Editing a minibinder against a Cytophagales lipocalin

The target was a lipocalin/cytosolic fatty-acid binding domain-containing protein from Cytophagales.

Target sequence: MIYLTKEEKAKFEVVSHVDLNKYLGKWYEIAHLPFKFEDGCSNITATYTLNNNGSISVLNERMKDGKTKQATGKAKVVDKNSGAKLKVTFFWPFYGDYWIIKLDENYSYSVVGTPNRKFLWILSRTKQIDSELNSELIEFAKSKGFNVDNLIKTSHN

Starting binder: MYSEEEKKEAMREVFEYLEEFALTGGSKEEVRKLLESSSFRKVLKSMSEEELYELFLANISEDDKKKMKGMSEEEREEVFQKFLDLFVN

A model of the two together, with the target as the first chain:
């Protein structure tokens, strides 16, 4: 008889392989779990570019109260086998986990979370995704232990 | 005047702001405004820098500790003061 703990049933796994070159570029944020600050933003994007020295630059952009805000950061891949675990920082030397837990085979959408389940992003190459895909991604995140009842949908115009 | 558990909880609360800031690149101005009246910042402001440093080190991830190990003493002090400036002072 095999007994599974609650934690074992909600095991946090990443996708098995990410081609970084296909992952680079701009992503539109479709939804995220609530933040303590910078809430109420629209037109949220993250852009990943590979620098000549092999590091990854991150440009986060958003609009709040009619004003565009930007932040620049750095990222690195920390697991060579999958390429799905990254570390990101906008306040060096402190990094946060960026784990790709679901990724479209054509790199059209991505679900990213932290292993502590405090942060979750649904990302897309398009400003909108259809409602069936949206529901599928939300159910996937719920199945991985994220509190999707609090999920905030981000608008793009 | 604050218990050790209250001090530990206050540092843990501040580290949740640090985690989000490091991941998102949010607004320093908004972080400071939100923390200005918080009960946990009041607890942290009552502590000596030695107490703060001990709790700061206890909350840093193992990966961040490894990175700081490669720094000079002056660089580590700058990191700690940068943390205090944004989240405590």
């Amino acid at each position: 008889m095999i007994y599974l703990t609650k934690e074992e049933k909600a095991k946090f796994e990443v996708v098995s392989h990410v081609d970084l070159n296909k992952y680079l570029g701009k992503w539109y944020e479709i939804a995220h779990l609530p933040f303590k600050f910078e809430d109420g933003c629209s037109n949220i994007t993250a852009t990943y570019t590979l620098n000549n020295n092999g590091s990854i630059s991150v440009l986060n952009e958003r609009m709040k109260d009619g004003k565009t805000k930007q932040a620049t950061g750095k990222a690195k891949v920390v697991d060579k086998n999958s390429g799905a675990k990254l570390k990101v920082t906008f306040f060096w030397p402190f990094y946060g986990d960026y784990w790709i837990i679901k990724l479209d085979e054509n790199y059209s959408y991505s679900v990213v979370g932290t292993p502590n389940r405090k942060f979750l992003w649904i990302l897309s190459r398009t400003k909108q995704i259809d409602s069936e895909l949206n529901s599928e991604l939300i159910e996937f995140a719920k199945s991985k232990g994220f509190n999707v009842d609090n999920l905030i949908k981000t608008s793009h115009n | 005047m604050y218990s050790e558990e209250e001090k530990k909880e206050a540092m843990r609360e501040v580290f949740e702001y640090l985690e989000e800031f490091a991941l998102t690149g949010g607004s320093k101005e908004e972080v400071r405004k939100l923390l200005e009246s918080s009960s946990f910042r009041k607890v942290l402001k009552s502590m000596s820098e030695e107490e703060l440093y001990e709790l700061f080190l206890a909350n840093i991830s193992e990966d961040d500790k490894k990175k700081m190990k490669g720094m000079s003493e002056e660089e580590r002090e700058e990191v700690f003061q940068k943390f205090l400036d944004l989240f405590v002072n």

No experiment stands behind the structures or binding outcomes here; all are computed predictions.

The first mutant, Phe87→Val in the binder's last helix, was predicted to bind far more weakly than the starting design. Phe87 had rested against target Phe91, whereas valine made no lasting contact, and binder Glu19 also lost its salt bridge to target Lys118. The large ring may have supported the binder's own packing as well as touching the target. The starting design remained the running best.

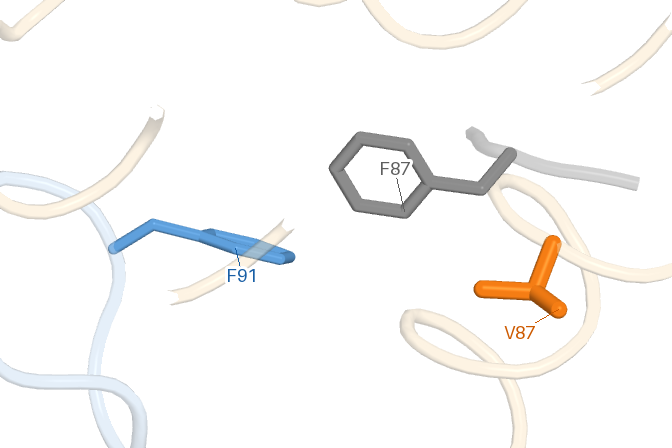
Phe87→Val near target Phe91, with the old side chain gray, the new one orange and target residues blue. Only one of the repeated predictions is pictured each time, with dashes for its possible hydrogen bonds; only those that persist from model to model count as bonds in the text.

Together, Tyr17→Leu, Gly25→Met and Gly26→Asp rendered the binder less sticky in the prediction. Leu17 gave up the tyrosine's contacts with target Lys36 and Phe37. In the loop after helix 1, Met25 reached target Phe37 but lost the glycine's backbone hydrogen bond to target Arg62, while Asp26 formed a salt bridge with that arginine. The binder also shifted on the target. Glycine allows turns that other residues resist, so loop strain is plausible, though no edit was isolated.

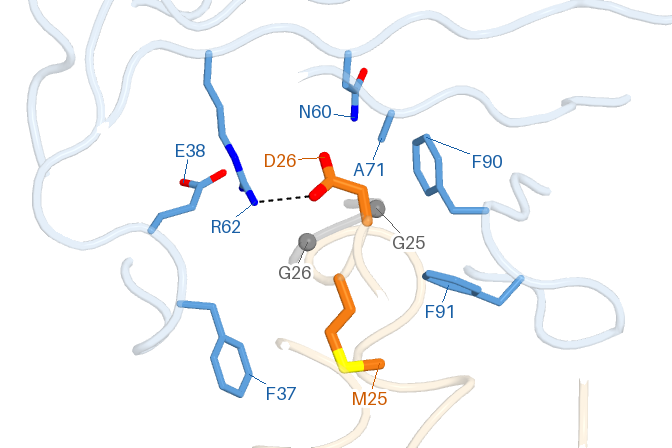
Gly25→Met and Gly26→Asp with target Phe37, Glu38, Arg62 and Phe90.

With Glu19→Leu, Thr24→Leu and Val79→Ala, predicted affinity fell sharply. Binder Glu19 had bonded to target Asn116 and Lys118 and lain against Phe119; leucine, unable to make those polar bonds, only grazed target Tyr95. Leu24 added contacts with target Phe37 and Trp121, and Ala79 traded target Phe94 for Trp92. The extra hydrophobic contact at position 24 evidently did not make up for whatever the set cost.

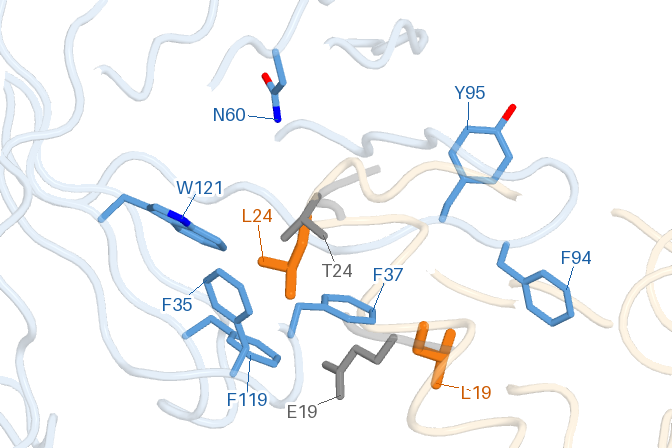
Glu19→Leu and Thr24→Leu with target Phe35, Phe37, Tyr95, Phe119 and Trp121.

Ala22→Val, in helix 1, gave a predicted gain in affinity. Valine kept the alanine's backbone hydrogen bond to target Phe90 and its contact with Phe94, and reached Tyr95 as well. The added methyl groups probably filled spare room beside this aromatic loop without disturbing the backbone pairing. This mutant became the running best, and Val22 was carried forward.

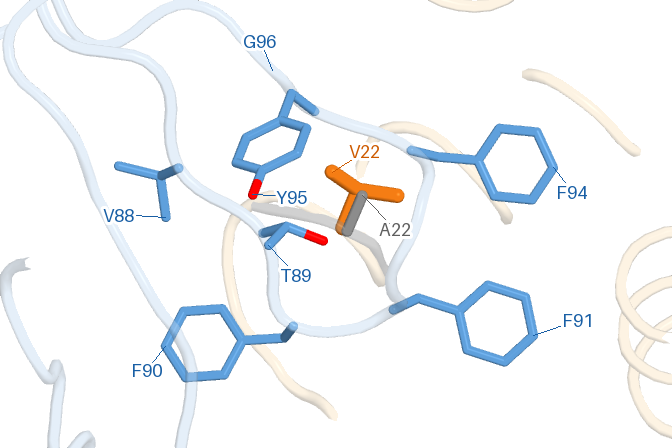
Ala22→Val with target Phe90, Phe91, Phe94 and Tyr95.

Versus the running best, the mutant with Lys28→Ala, Ile60→Val and Asp64→Glu was probably an equally good binder. Neither residue at position 28 engaged the target steadily, and Val60 touched target Pro93 as well as Phe94. The longer Glu64 left target Phe94 for a salt bridge with Lys76, a hydrogen bond to Trp92 and contact with Tyr95. Meanwhile binder Glu16 lost hold of target Lys36, so gains and losses may have cancelled. The edits were not kept.

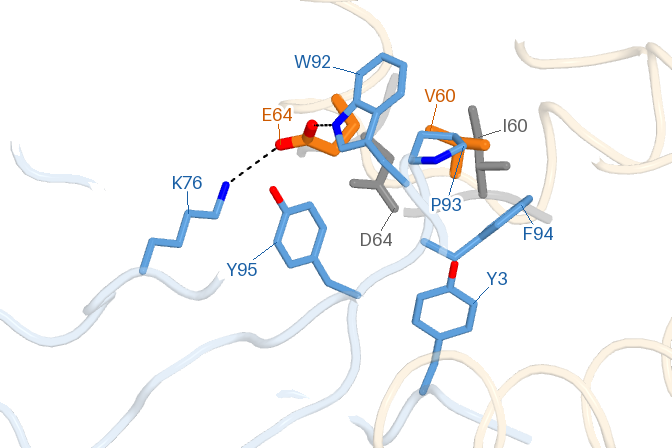
Asp64→Glu and Ile60→Val with target Lys76, Trp92, Pro93, Phe94 and Tyr95, the old binder laid onto the new pose.

Next came Leu35→Tyr in helix 2, which was expected to bind more weakly than the running best. Neither side chain made steady contact with the target, so direct contacts did not explain the result. Binder Tyr17 lost target Phe37 and binder Phe87 lost target Phe91, perhaps because the bulkier ring nudged the binder's helices.

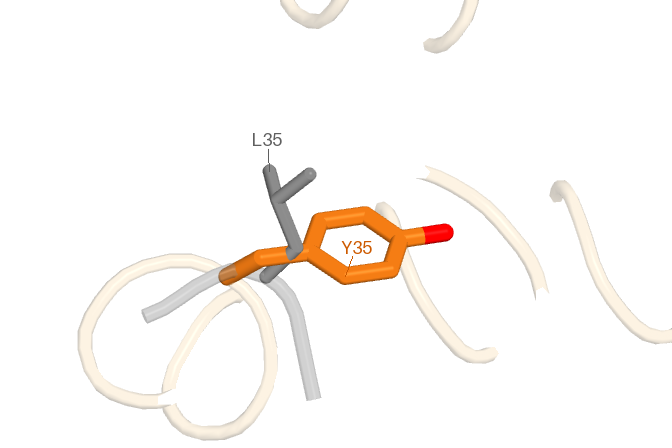
Leu35→Tyr, with no target residue close enough to be drawn.

Phe83→Ala, in the last helix, made the modelled binder less sticky. Both residues only brushed target Phe91, but nearby binder Phe87 lost its contact with that ring. Removing so large a side chain may have left a cavity behind the binding face, loosening the helix that lay against the target.

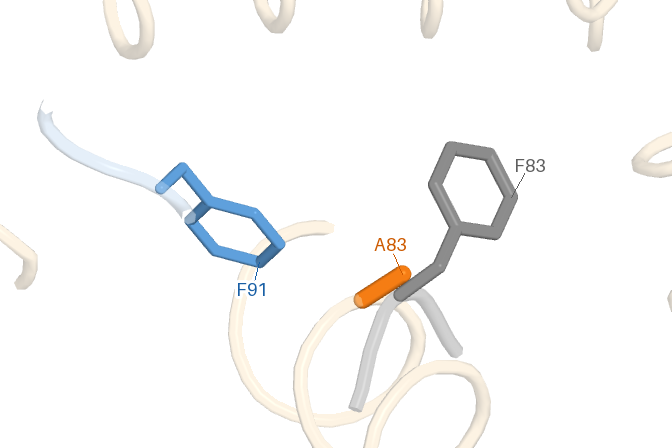
Phe83→Ala near target Phe91.

With Phe21→Tyr, predicted affinity stayed about where it was. The binder's ring touched target Phe37 and Phe91 before and after, and the hydroxyl found no target partner. The salt bridge from binder Glu16 to target Lys36 and the contact from binder Phe87 to target Phe91 both disappeared without evident cost, a warning against blaming earlier losses on those contacts alone. The running best was unchanged.

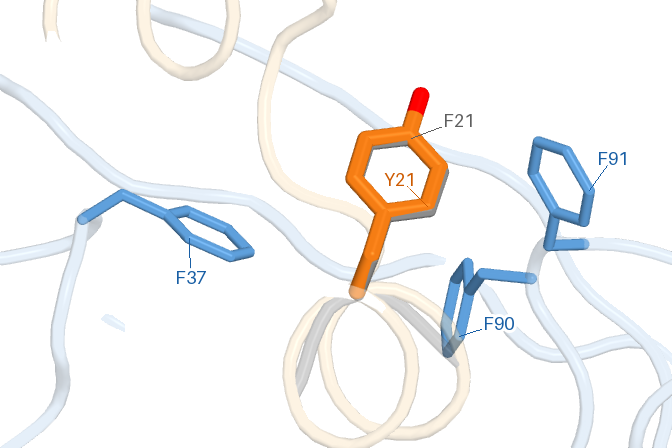
Phe21→Tyr with target Phe37, Phe90 and Phe91.

The combination of Val22→Phe, Lys28→Met and Asp64→Leu brought a large predicted loss. Phe22 kept the valine's contacts and extended to target Gly96, Met28 grazed target Phe91, and Leu64 added target Pro93. Yet binder Lys67 and Met71 came away from target Tyr95 and Pro93, respectively. A ring at position 22 may have overfilled a space that suited valine, although the other edits could also have been responsible.

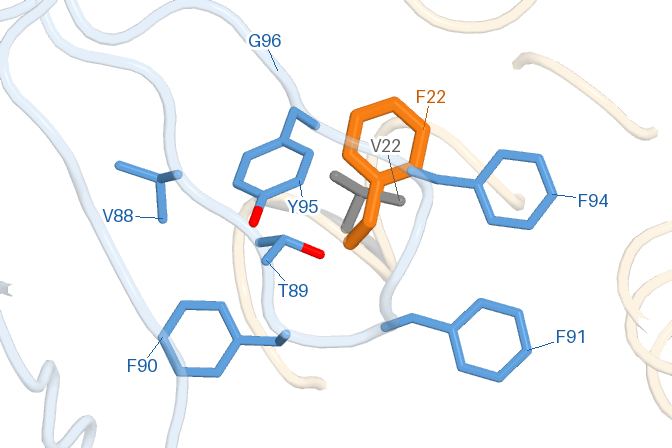
Val22→Phe with target Phe90, Phe94, Tyr95 and Gly96.

Against the running best, the mutant with Leu23→Lys, Gly26→Gln and Leu34→Ile was probably the weaker binder. Lys23 occupied the leucine's place against target Gly96, Phe119 and Trp121 and reached Thr114, bringing a charge into a largely nonpolar spot without a salt bridge. Gln26 hydrogen-bonded to target Arg62, but binder Ser27 lost its backbone bond to target Glu38. Ile34 still touched target Phe37. The unpaired charge and the lost glycine were both reasonable suspects.

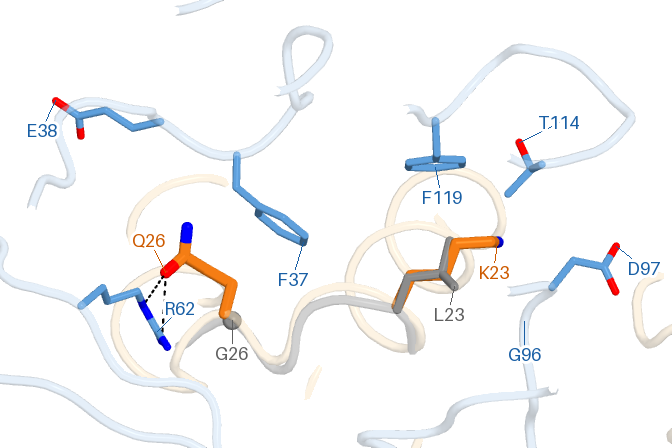
Leu23→Lys and Gly26→Gln with target Phe37, Arg62, Gly96, Thr114 and Phe119.

A mutant carrying Asp64→Glu, Met68→Leu and Leu84→Val was computed to bind about as strongly as the running best. Glu64 again engaged target Lys76, Trp92 and Tyr95, Leu68 gained target Trp92, and position 84 still made no steady contact. Binder Glu19 lost target Lys118, and binder Met71 lost target Pro93. In both mutants containing it, then, the Glu64 salt bridge came without a net benefit. These edits were dropped.

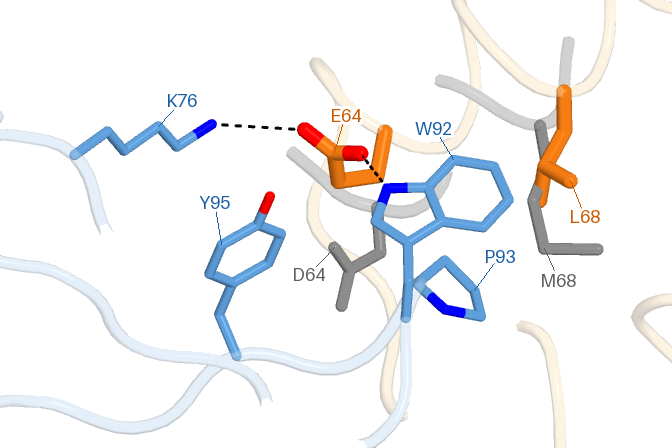
Asp64→Glu and Met68→Leu with target Lys76, Trp92, Pro93 and Tyr95, the old binder laid onto the new pose.

Glu16→Gln, Glu20→Arg and Asp63→Phe left the binder less sticky, as modelled. Gln16 replaced salt bridges to target Lys36 and Lys118 with a hydrogen bond to Lys36. Binder Glu20 had accepted hydrogen bonds from the backbone of target Lys36 and Phe37; arginine, a donor, lost these and paired with target Glu38 instead. Phe63 exchanged a salt bridge to target Lys87 for contact with Phe94. All the edits removed acids facing target lysines, suggesting poorer charge matching, with the lost backbone bonds another likely cost.

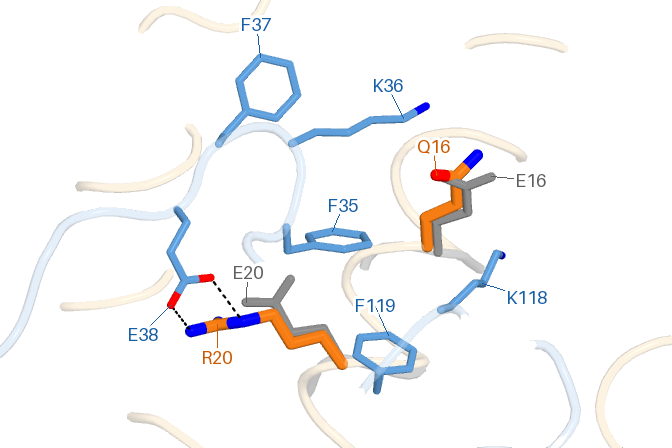
Glu20→Arg and Glu16→Gln with target Phe35, Lys36, Phe37, Glu38 and Lys118.

With Glu16→Val, Val22→Thr and Leu23→Asp, predicted affinity fell steeply. The complex could not be modelled reliably, so the new contacts were unknown. The edits removed an acid near target Lys36 and Lys118, added a hydroxyl where valine had met target Phe94 and Tyr95, and put a charge where leucine had met target Phe119 and Trp121. Burying aspartate is usually costly, which would fit the earlier lysine result, but neither change at position 23 was tested alone.

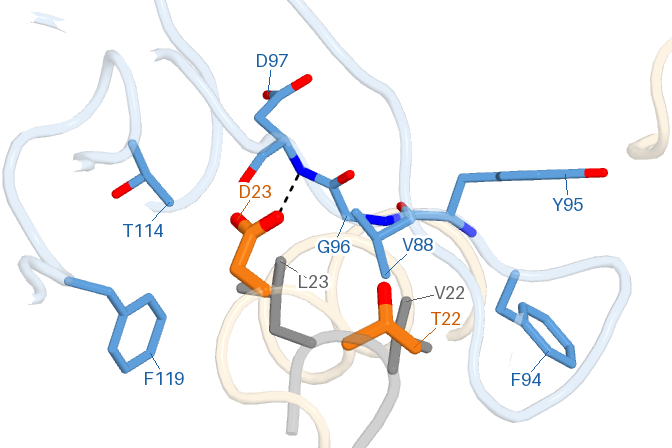
Leu23→Asp and Val22→Thr with target Phe94, Tyr95, Gly96 and Phe119.

Ile60→Leu came out at predicted parity with the running best and was not kept. Both side chains touched target Phe94 from a binder loop. Valine had also been tolerated here in combination, so the position appeared to accept aliphatic residues of various shapes.

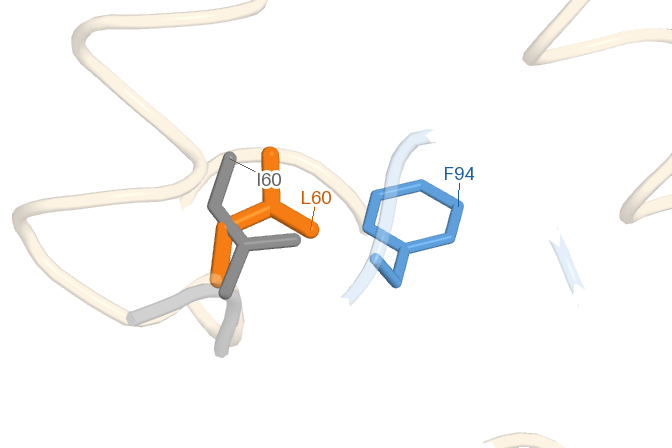
Ile60→Leu beside target Phe94.

Versus the running best, the mutant with Phe15→Val, Phe21→Tyr and Asn59→Phe was probably the stronger binder. Neither Val15 nor Phe59 contacted the target steadily, and Tyr21 kept the ring's contacts with target Phe37 and Phe91. Elsewhere, binder Glu20 gained a salt bridge to target Lys36 as Glu16 lost its own, while binder Leu23 and Thr24 picked up target Phe35 and Phe37, respectively. Since Phe21→Tyr alone had been neutral, the other edits or the combination may have reseated helix 1. All three were carried forward into the new running best.

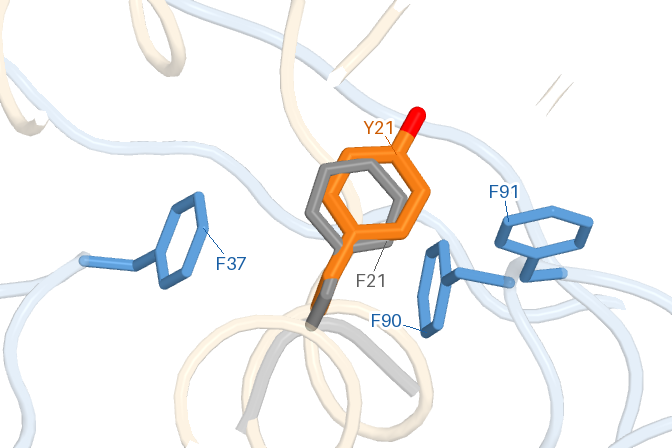
Phe21→Tyr with target Phe37, Phe90 and Phe91.

Val31→Ala, in helix 2, was predicted to bind far more weakly than the running best. Alanine still touched target Phe37, but binder Thr24 lost that ring and its hydrogen bond to target Arg62, and binder Glu20 lost its bond to the Phe37 backbone. Valine's bulk probably helped hold Phe37 and the surrounding binder residues in register. The edit was discarded.

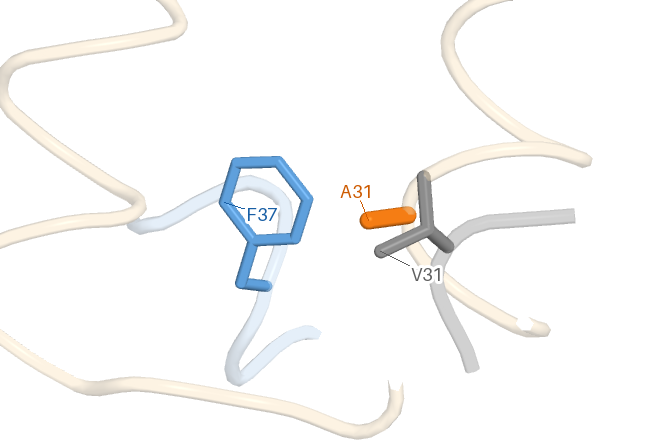
Val31→Ala beside target Phe37.

The best design overall carried Phe15→Val, Phe21→Tyr, Ala22→Val and Asn59→Phe. It had a confidently modelled interface and was predicted to bind far better than the start.

Final binder: MYSEEEKKEAMREVVEYLEEYVLTGGSKEEVRKLLESSSFRKVLKSMSEEELYELFLAFISEDDKKKMKGMSEEEREEVFQKFLDLFVN

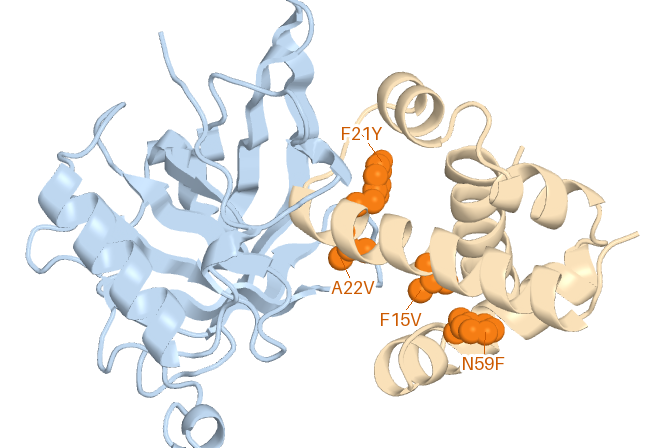
The final complex, with the target pale blue, the binder pale orange and the side chains that differ from the start as orange spheres.

The predictions favored a binder that gripped two aromatic patches on the target, Phe35 with Phe37 and the loop from Phe90 to Tyr95. Binder helix 1 spanned them, with Leu18 against the loop, phenylalanine or tyrosine at 21, valine over alanine at 22, and a nonpolar Leu23 against target Phe119. Binder Val31 and Leu34 covered target Phe37, while Phe56, Val79, Phe83 and Leu86 lined the loop. Polar anchors came from the binder's acids at 19 and 20, facing target Lys118 and Lys36, and from Thr24 and Gly25, bonding to target Asn60 and Arg62.

The clearest things to avoid, each predicted to weaken binding on its own, were shrinking binder Val31, Phe83 or Phe87 and putting tyrosine at 35. Combined edits argued more tentatively against a charge at 23, a large ring at 22, losing the acids at 19 and 20, and replacing the glycines at 25 and 26. Extra contacts often brought no predicted gain, and the calculations seemed to favor a snug fit backed by a well-packed binder.